The target is a PepSY domain-containing protein.

Target sequence: MIDVKQASKLAIEYFTTLFENKYSNLTLEEVEVSGDGKYWYITLGYDIDKPFSVTLPLRKTGREYKRFKIDVESGKVLSMQIRKPDQIQNF

Starting minibinder: SLLRLSPLERRAVDFLDRNADEFFPPSRPVTISSIQRAVRRFVSRLPAGAIPPEYRSPAGRRLLEAQMFAFMFRYLRRVPGGRYRFAFD

Backbone model:
């Protein structure tokens, strides 16, 4: 069974494996546990470069958020989903 | 909704008001470990009568610690003056 420190590490490792060096400023934004205690919900925030779509392909930095559902007993990452910015608490 | 705290949450607020500078001194970053330490201290000092029945098993104890961690992580803020306190917005 995993604690919050292990859950956060698993989310970070899952994220970094998928996104390699295509992000910056990766931070832990939210931590929640399900009412039955079976799932961790971990939100990570990060910066990305987005291409500007005009005649000059200037990069536009934006901040995105992913919410990870993690099984408390196994530590398996069950899902990774877009998290809306208006619901994010900051530390 | 934002103004209603459970009895346990109210106790956690009182605990932090009295102990925040020990666990969250302004000179150090807040970390997962520092919040975990505060939660463990808070739970260890709860009177037996203040612990609802669902938290009294070993699995219930882990759930209580997880929920108190989530509560502190969500509402602990650096306030004007540089100290750490609960802020509810």

All structures and binding outcomes here came from computational prediction, not from measurement.

The first candidate, R62V with F69L and F73H, was predicted to bind worse than the starting design. The binder docked differently, with position 62 moving from target M1 to I12 and L26 through L28. L69 still lay against target V4 and V31, but H73 made no lasting contact where F73 had covered target strand residues L28 through V31.

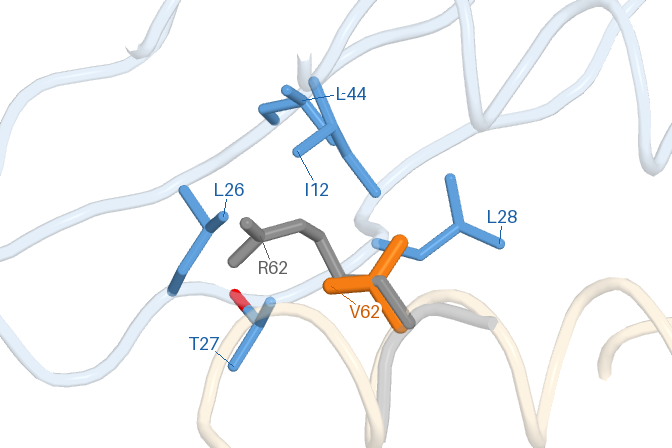
R62V near target I12, L26, T27 and L28, with the old binder overlaid on the new pose (old side chain gray, new orange, target blue). Dashes in these pictures mark polar contacts in a single prediction; the discussion ignores those that don't recur across predictions.

I'd call R62E with F73L a heavy loser for predicted binding. The variant could not be placed reliably, so I can only infer that disturbing the contacts with target M1, the strand, or both was costly.

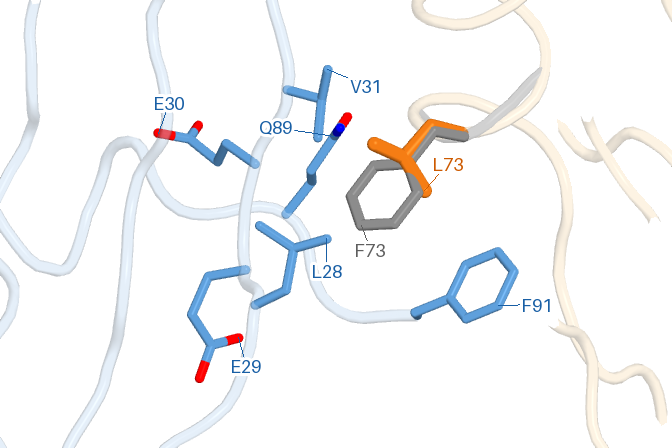
F73L overlaid on the earlier pose, beside target L28 through V31.

For Q36M, R62L and R74L, predicted affinity fell far below the running best, and no dependable pose emerged. Binder Q36 and R74 had hydrogen-bonded to target D3 and Q89, respectively, bonds that the greasy replacements could not supply.

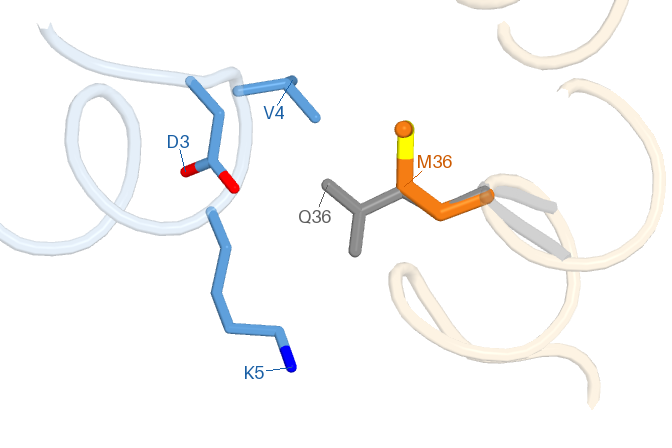
Q36M overlaid on the earlier pose, beside target D3, V4 and K5.

One would expect the A66G, Q67I and F73R candidate to bind far more weakly than the running best. Its placement was uncertain. Glycine removed the methyl that had touched target V33 and W40 and may have loosened the binder's third helix, while arginine put a charge where a ring had met target L28 and V31.

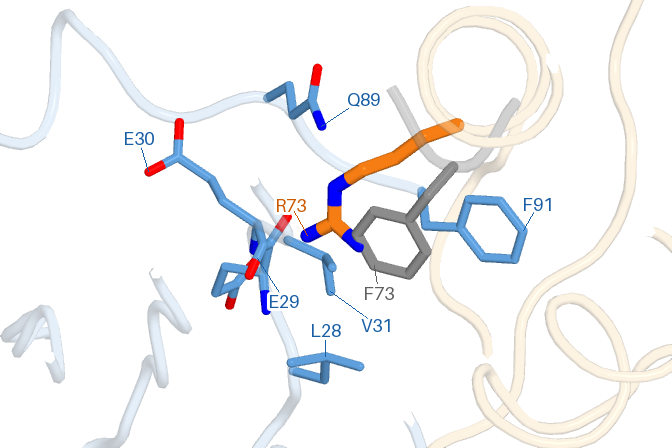
F73R overlaid on the earlier pose, beside target L28 through V31.

With R62I and F73W, modelled binding was much poorer. The old side chains had rested on target M1 and the strand, but without a trustworthy pose I couldn't tell what the new ones did.

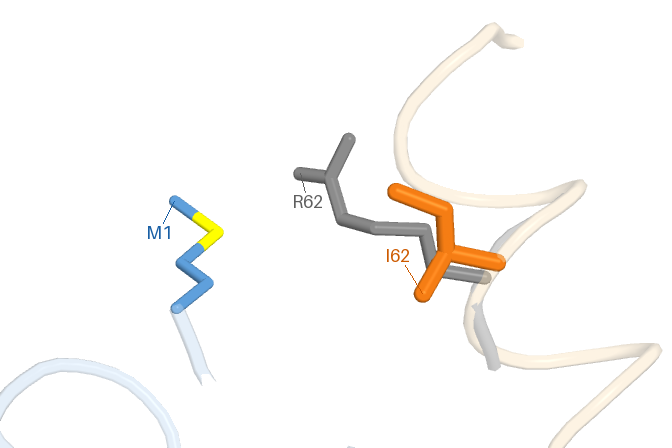
R62I overlaid on the earlier pose, beside target M1.

The calculations indicated that S44D with F73W strongly favored complex formation, and both mutations were carried forward. W73 kept the packing against target L28, E29 and V31 and added a hydrogen bond to the E29 backbone, which an indole can donate and a phenyl ring cannot. Binder R77 also gained a salt bridge to target E29 and a hydrogen bond to the L28 backbone. Position 44 had no stable contact before or after, so tryptophan seems the likelier contributor, though it was never tested alone and had fared badly alongside R62I.

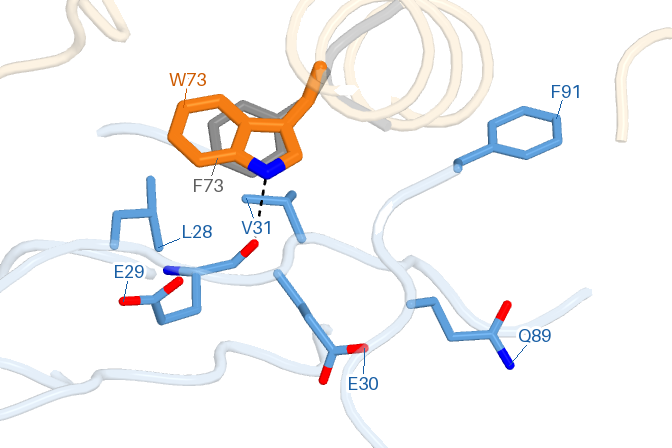
F73W beside target L28 through V31.

Against this new running best, F69I with R77W came out far worse in predicted binding, and the pose shifted. I69 held target V4 but lost V31. W77 lay against target E29 without the arginine's salt bridge or backbone bond, suggesting that bulk was a poor substitute for polar pairing.

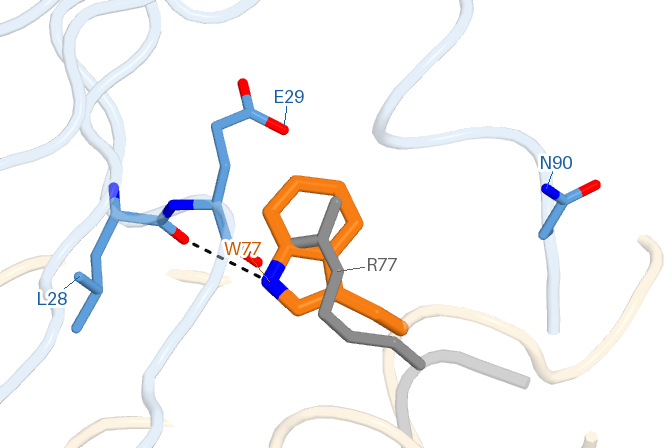
R77W beside target L28, E29 and N90.

I'd rate I32A, A70N and W73L a large predicted loss, with no convincing docked arrangement. Alanine probably fell short of target K5 and L28, which I32 had reached, and leucine could not replace the tryptophan's bond to the target backbone.

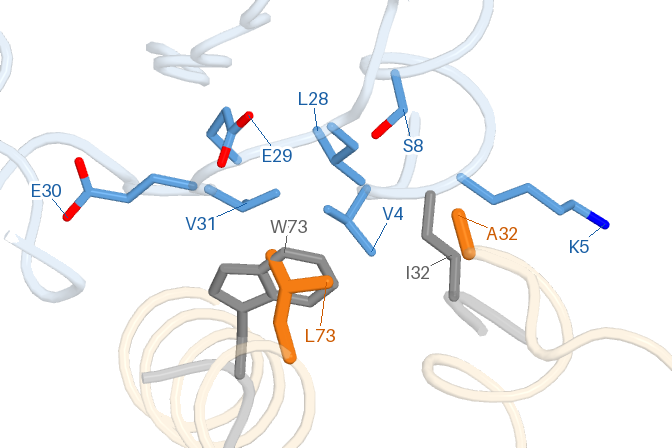
W73L and I32A near target K5, L28, E29 and V31.

For Q67R, V79G and F88L, computed affinity improved, and all three joined the running best. Q67 had only grazed the target, whereas R67 hydrogen-bonded to the backbone of its loop residues S34 and G35, a job that suits a long hydrogen-bond donor. G79 brushed target F91, and binder L88 kept target I12 while giving up L26 through L28. The new bonds may explain the gain, but no mutation was isolated.

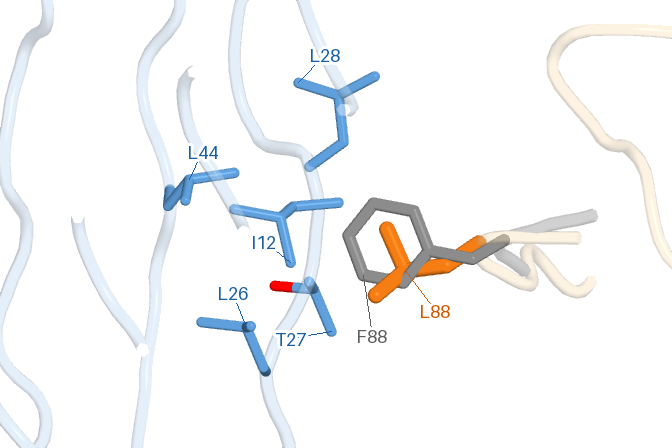
Binder F88L beside target I12, L26, T27 and L28.

The F69Q and R78I candidate was expected to bind much more weakly than the running best. Polar Q69 lost hydrophobic target V31. I78 still touched the target's tail, but the arginine's salt bridge to target E29 and its main-chain bond to F91 were gone.

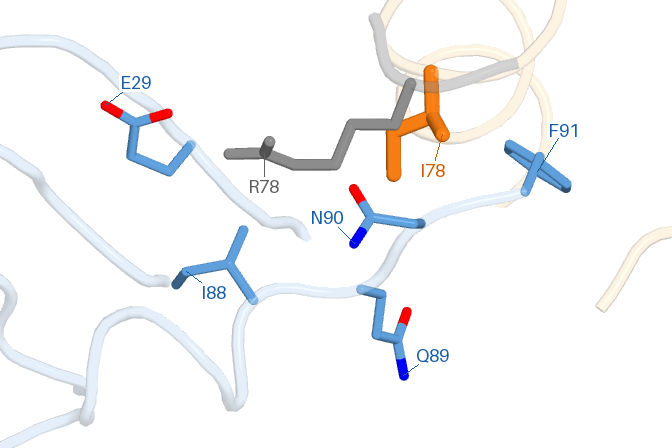
R78I beside target E29 and I88 through F91.

With R62E, L63R and G79H in place, binding was predicted to be far poorer. E62 still met target M1, R63 only skimmed the target's G35 to G37 loop, and H79 lost the glycine's faint contact with target F91. The cost may have been indirect, since binder R78 lost its salt bridge to target E29, although binder R74 gained one to E32.

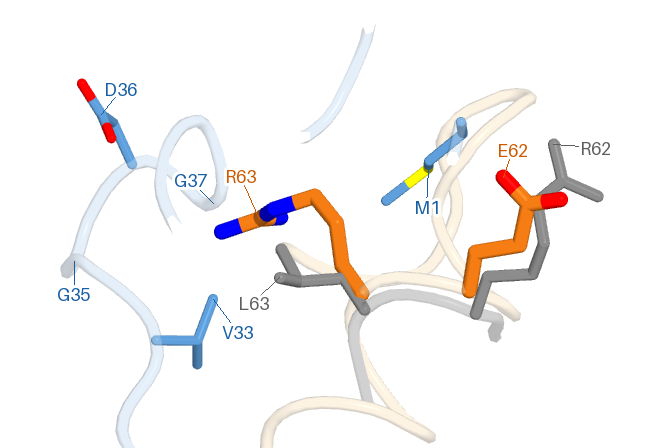
L63R and R62E near target M1 and G35 through G37.

In the calculations, I32V, R62E and A66E strongly disfavored complex formation and left the pose unresolved. Binder A66 had sat against target W40, where a larger, charged glutamate plausibly fitted badly, and valine shortened the side chain facing target K5 and L28.

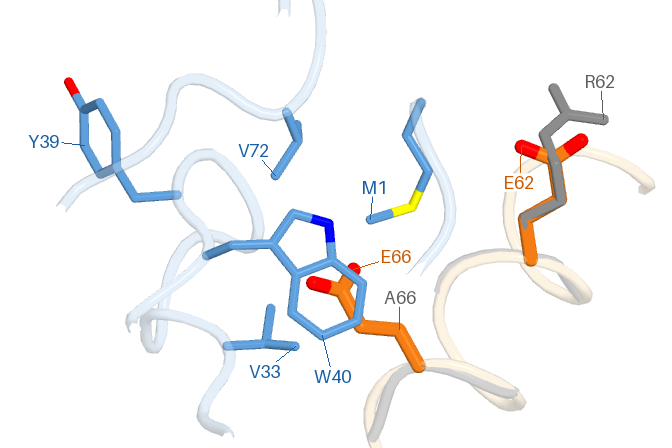
A66E and R62E overlaid on the earlier pose, near target M1, V33 and W40.

R67Y with W73Y was predicted to be worse than the running best. Y73 still covered target L28 and V31, with its backbone hydrogen bond moved from E29 to L28. Y67 lost both loop bonds and scarcely reached target V33, which makes it my main suspect.

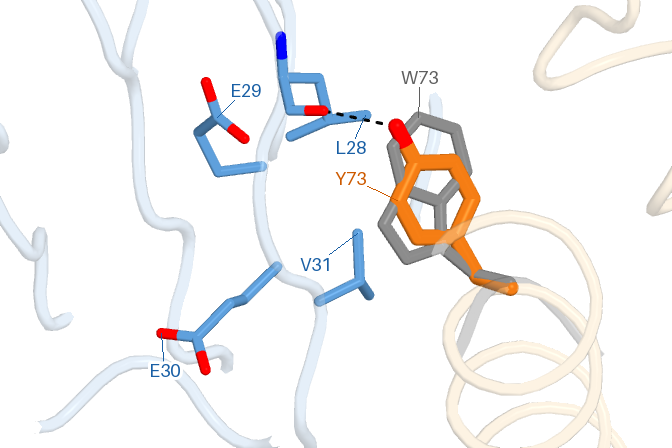
W73Y beside target L28 through V31.

I'd call L63F with L88V a big loser in modelled binding. F63 gained packing on target V33 and G37, but binder V88 nearly let go of target I12, and binder R67 lost its bond to target S34. The added packing apparently did not make up for the losses.

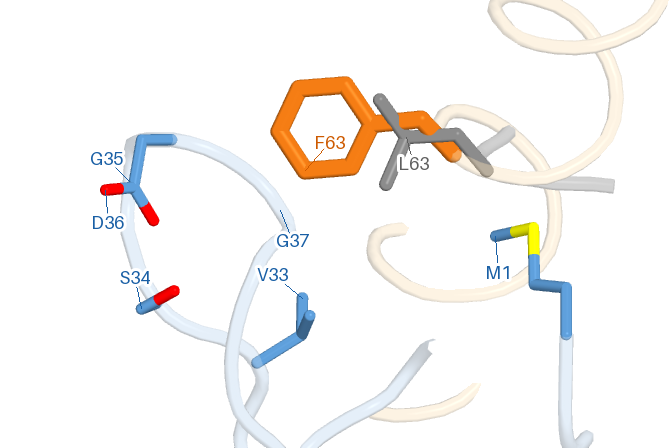
L63F beside target V33 through G37.

For L5M and Y75I, predicted affinity diminished. Both original side chains had pressed against target F91, and neither replacement held a contact. Binder R78 also lost its salt bridge to target E29, so the damage may have spread beyond the F91 site.

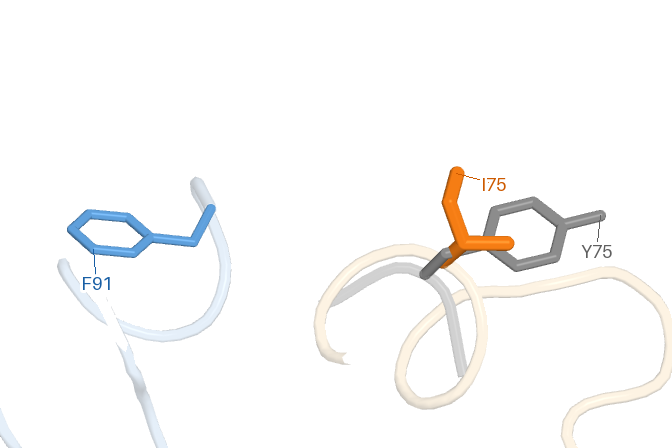
Y75I beside target F91.

One would expect I32Y, Q36N and F71V to weaken binding. Y32 added packing and a hydrogen bond to target S8, but the shorter N36 lost the bond to target D3, and V71 hardly reached target F91. Binder S33 also lost its bond to target K5.

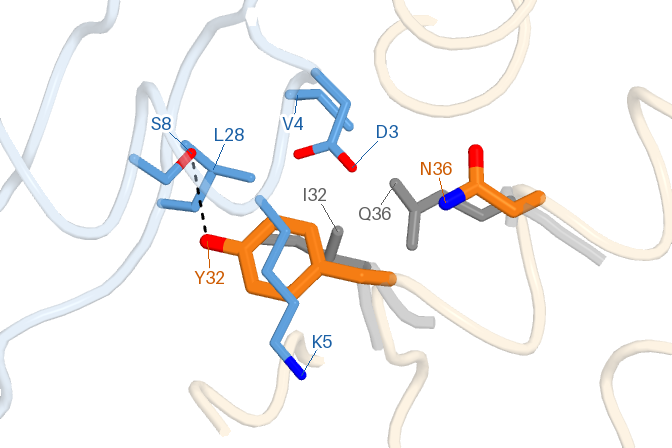
I32Y and Q36N near target D3, V4, K5, S8 and L28.

With D17E, E22R and R62E, predicted binding was much poorer. Binder positions 17 and 22 had no persistent target contact before or after, and E62 still touched target M1. Some packing on target F91 and K5 disappeared elsewhere, but contacts at the mutated sites don't explain the drop.

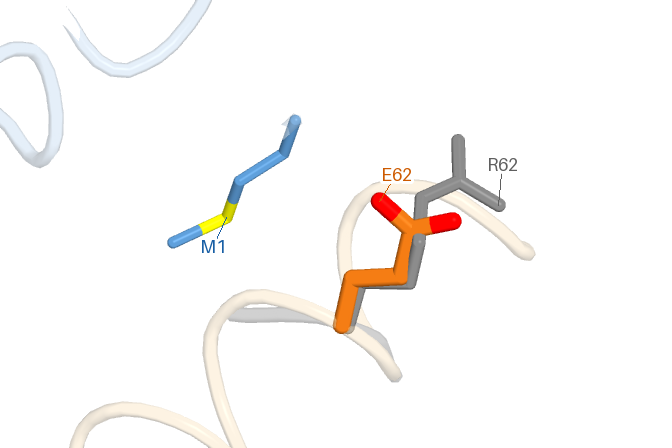
R62E beside target M1.

The best design overall carried S44D, Q67R, F73W, V79G and F88L. It was predicted to bind far better than the start, with a confidently modelled interface.

Final sequence: SLLRLSPLERRAVDFLDRNADEFFPPSRPVTISSIQRAVRRFVDRLPAGAIPPEYRSPAGRRLLEARMFAFMWRYLRRGPGGRYRFALD

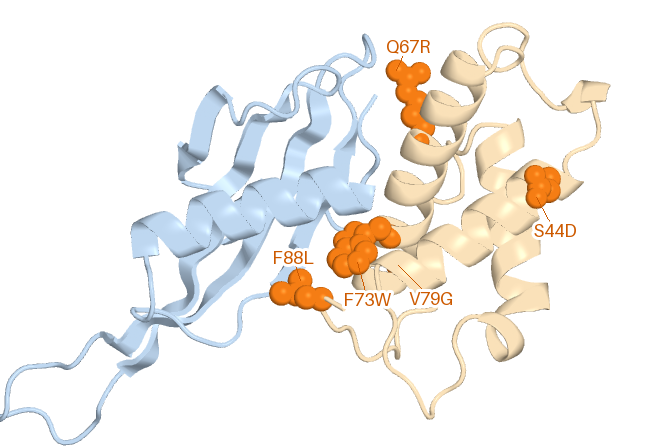
The final complex, with the target pale blue, the binder pale orange and side chains changed from the start as orange spheres.

The predictions favor a binder whose third helix combines hydrophobic packing with polar bonds along the target's L28 to V31 strand. That means F69 against target V4 and V31, W73 covering the strand and bonding to its backbone, and R77 and R78 pairing with target E29. On the same helix, they favor a small A66 against target W40 and R67 reaching the backbone of target S34 and G35.

Around that core, the preferred design has I32, S33 and Q36 engaging target D3 through K5, and binder L88 against target I12. Binder L5, F71 and Y75 help enclose target F91 with hydrophobic side chains.

The predictions argue against shrinking these hydrophobic contacts or trading the bonded arginines for uncharged bulk. I'd also keep binder R62, since every candidate that replaced it did worse, although its contact with target M1 doesn't reveal why. All mutations came in groups, so each single-position preference remains an inference.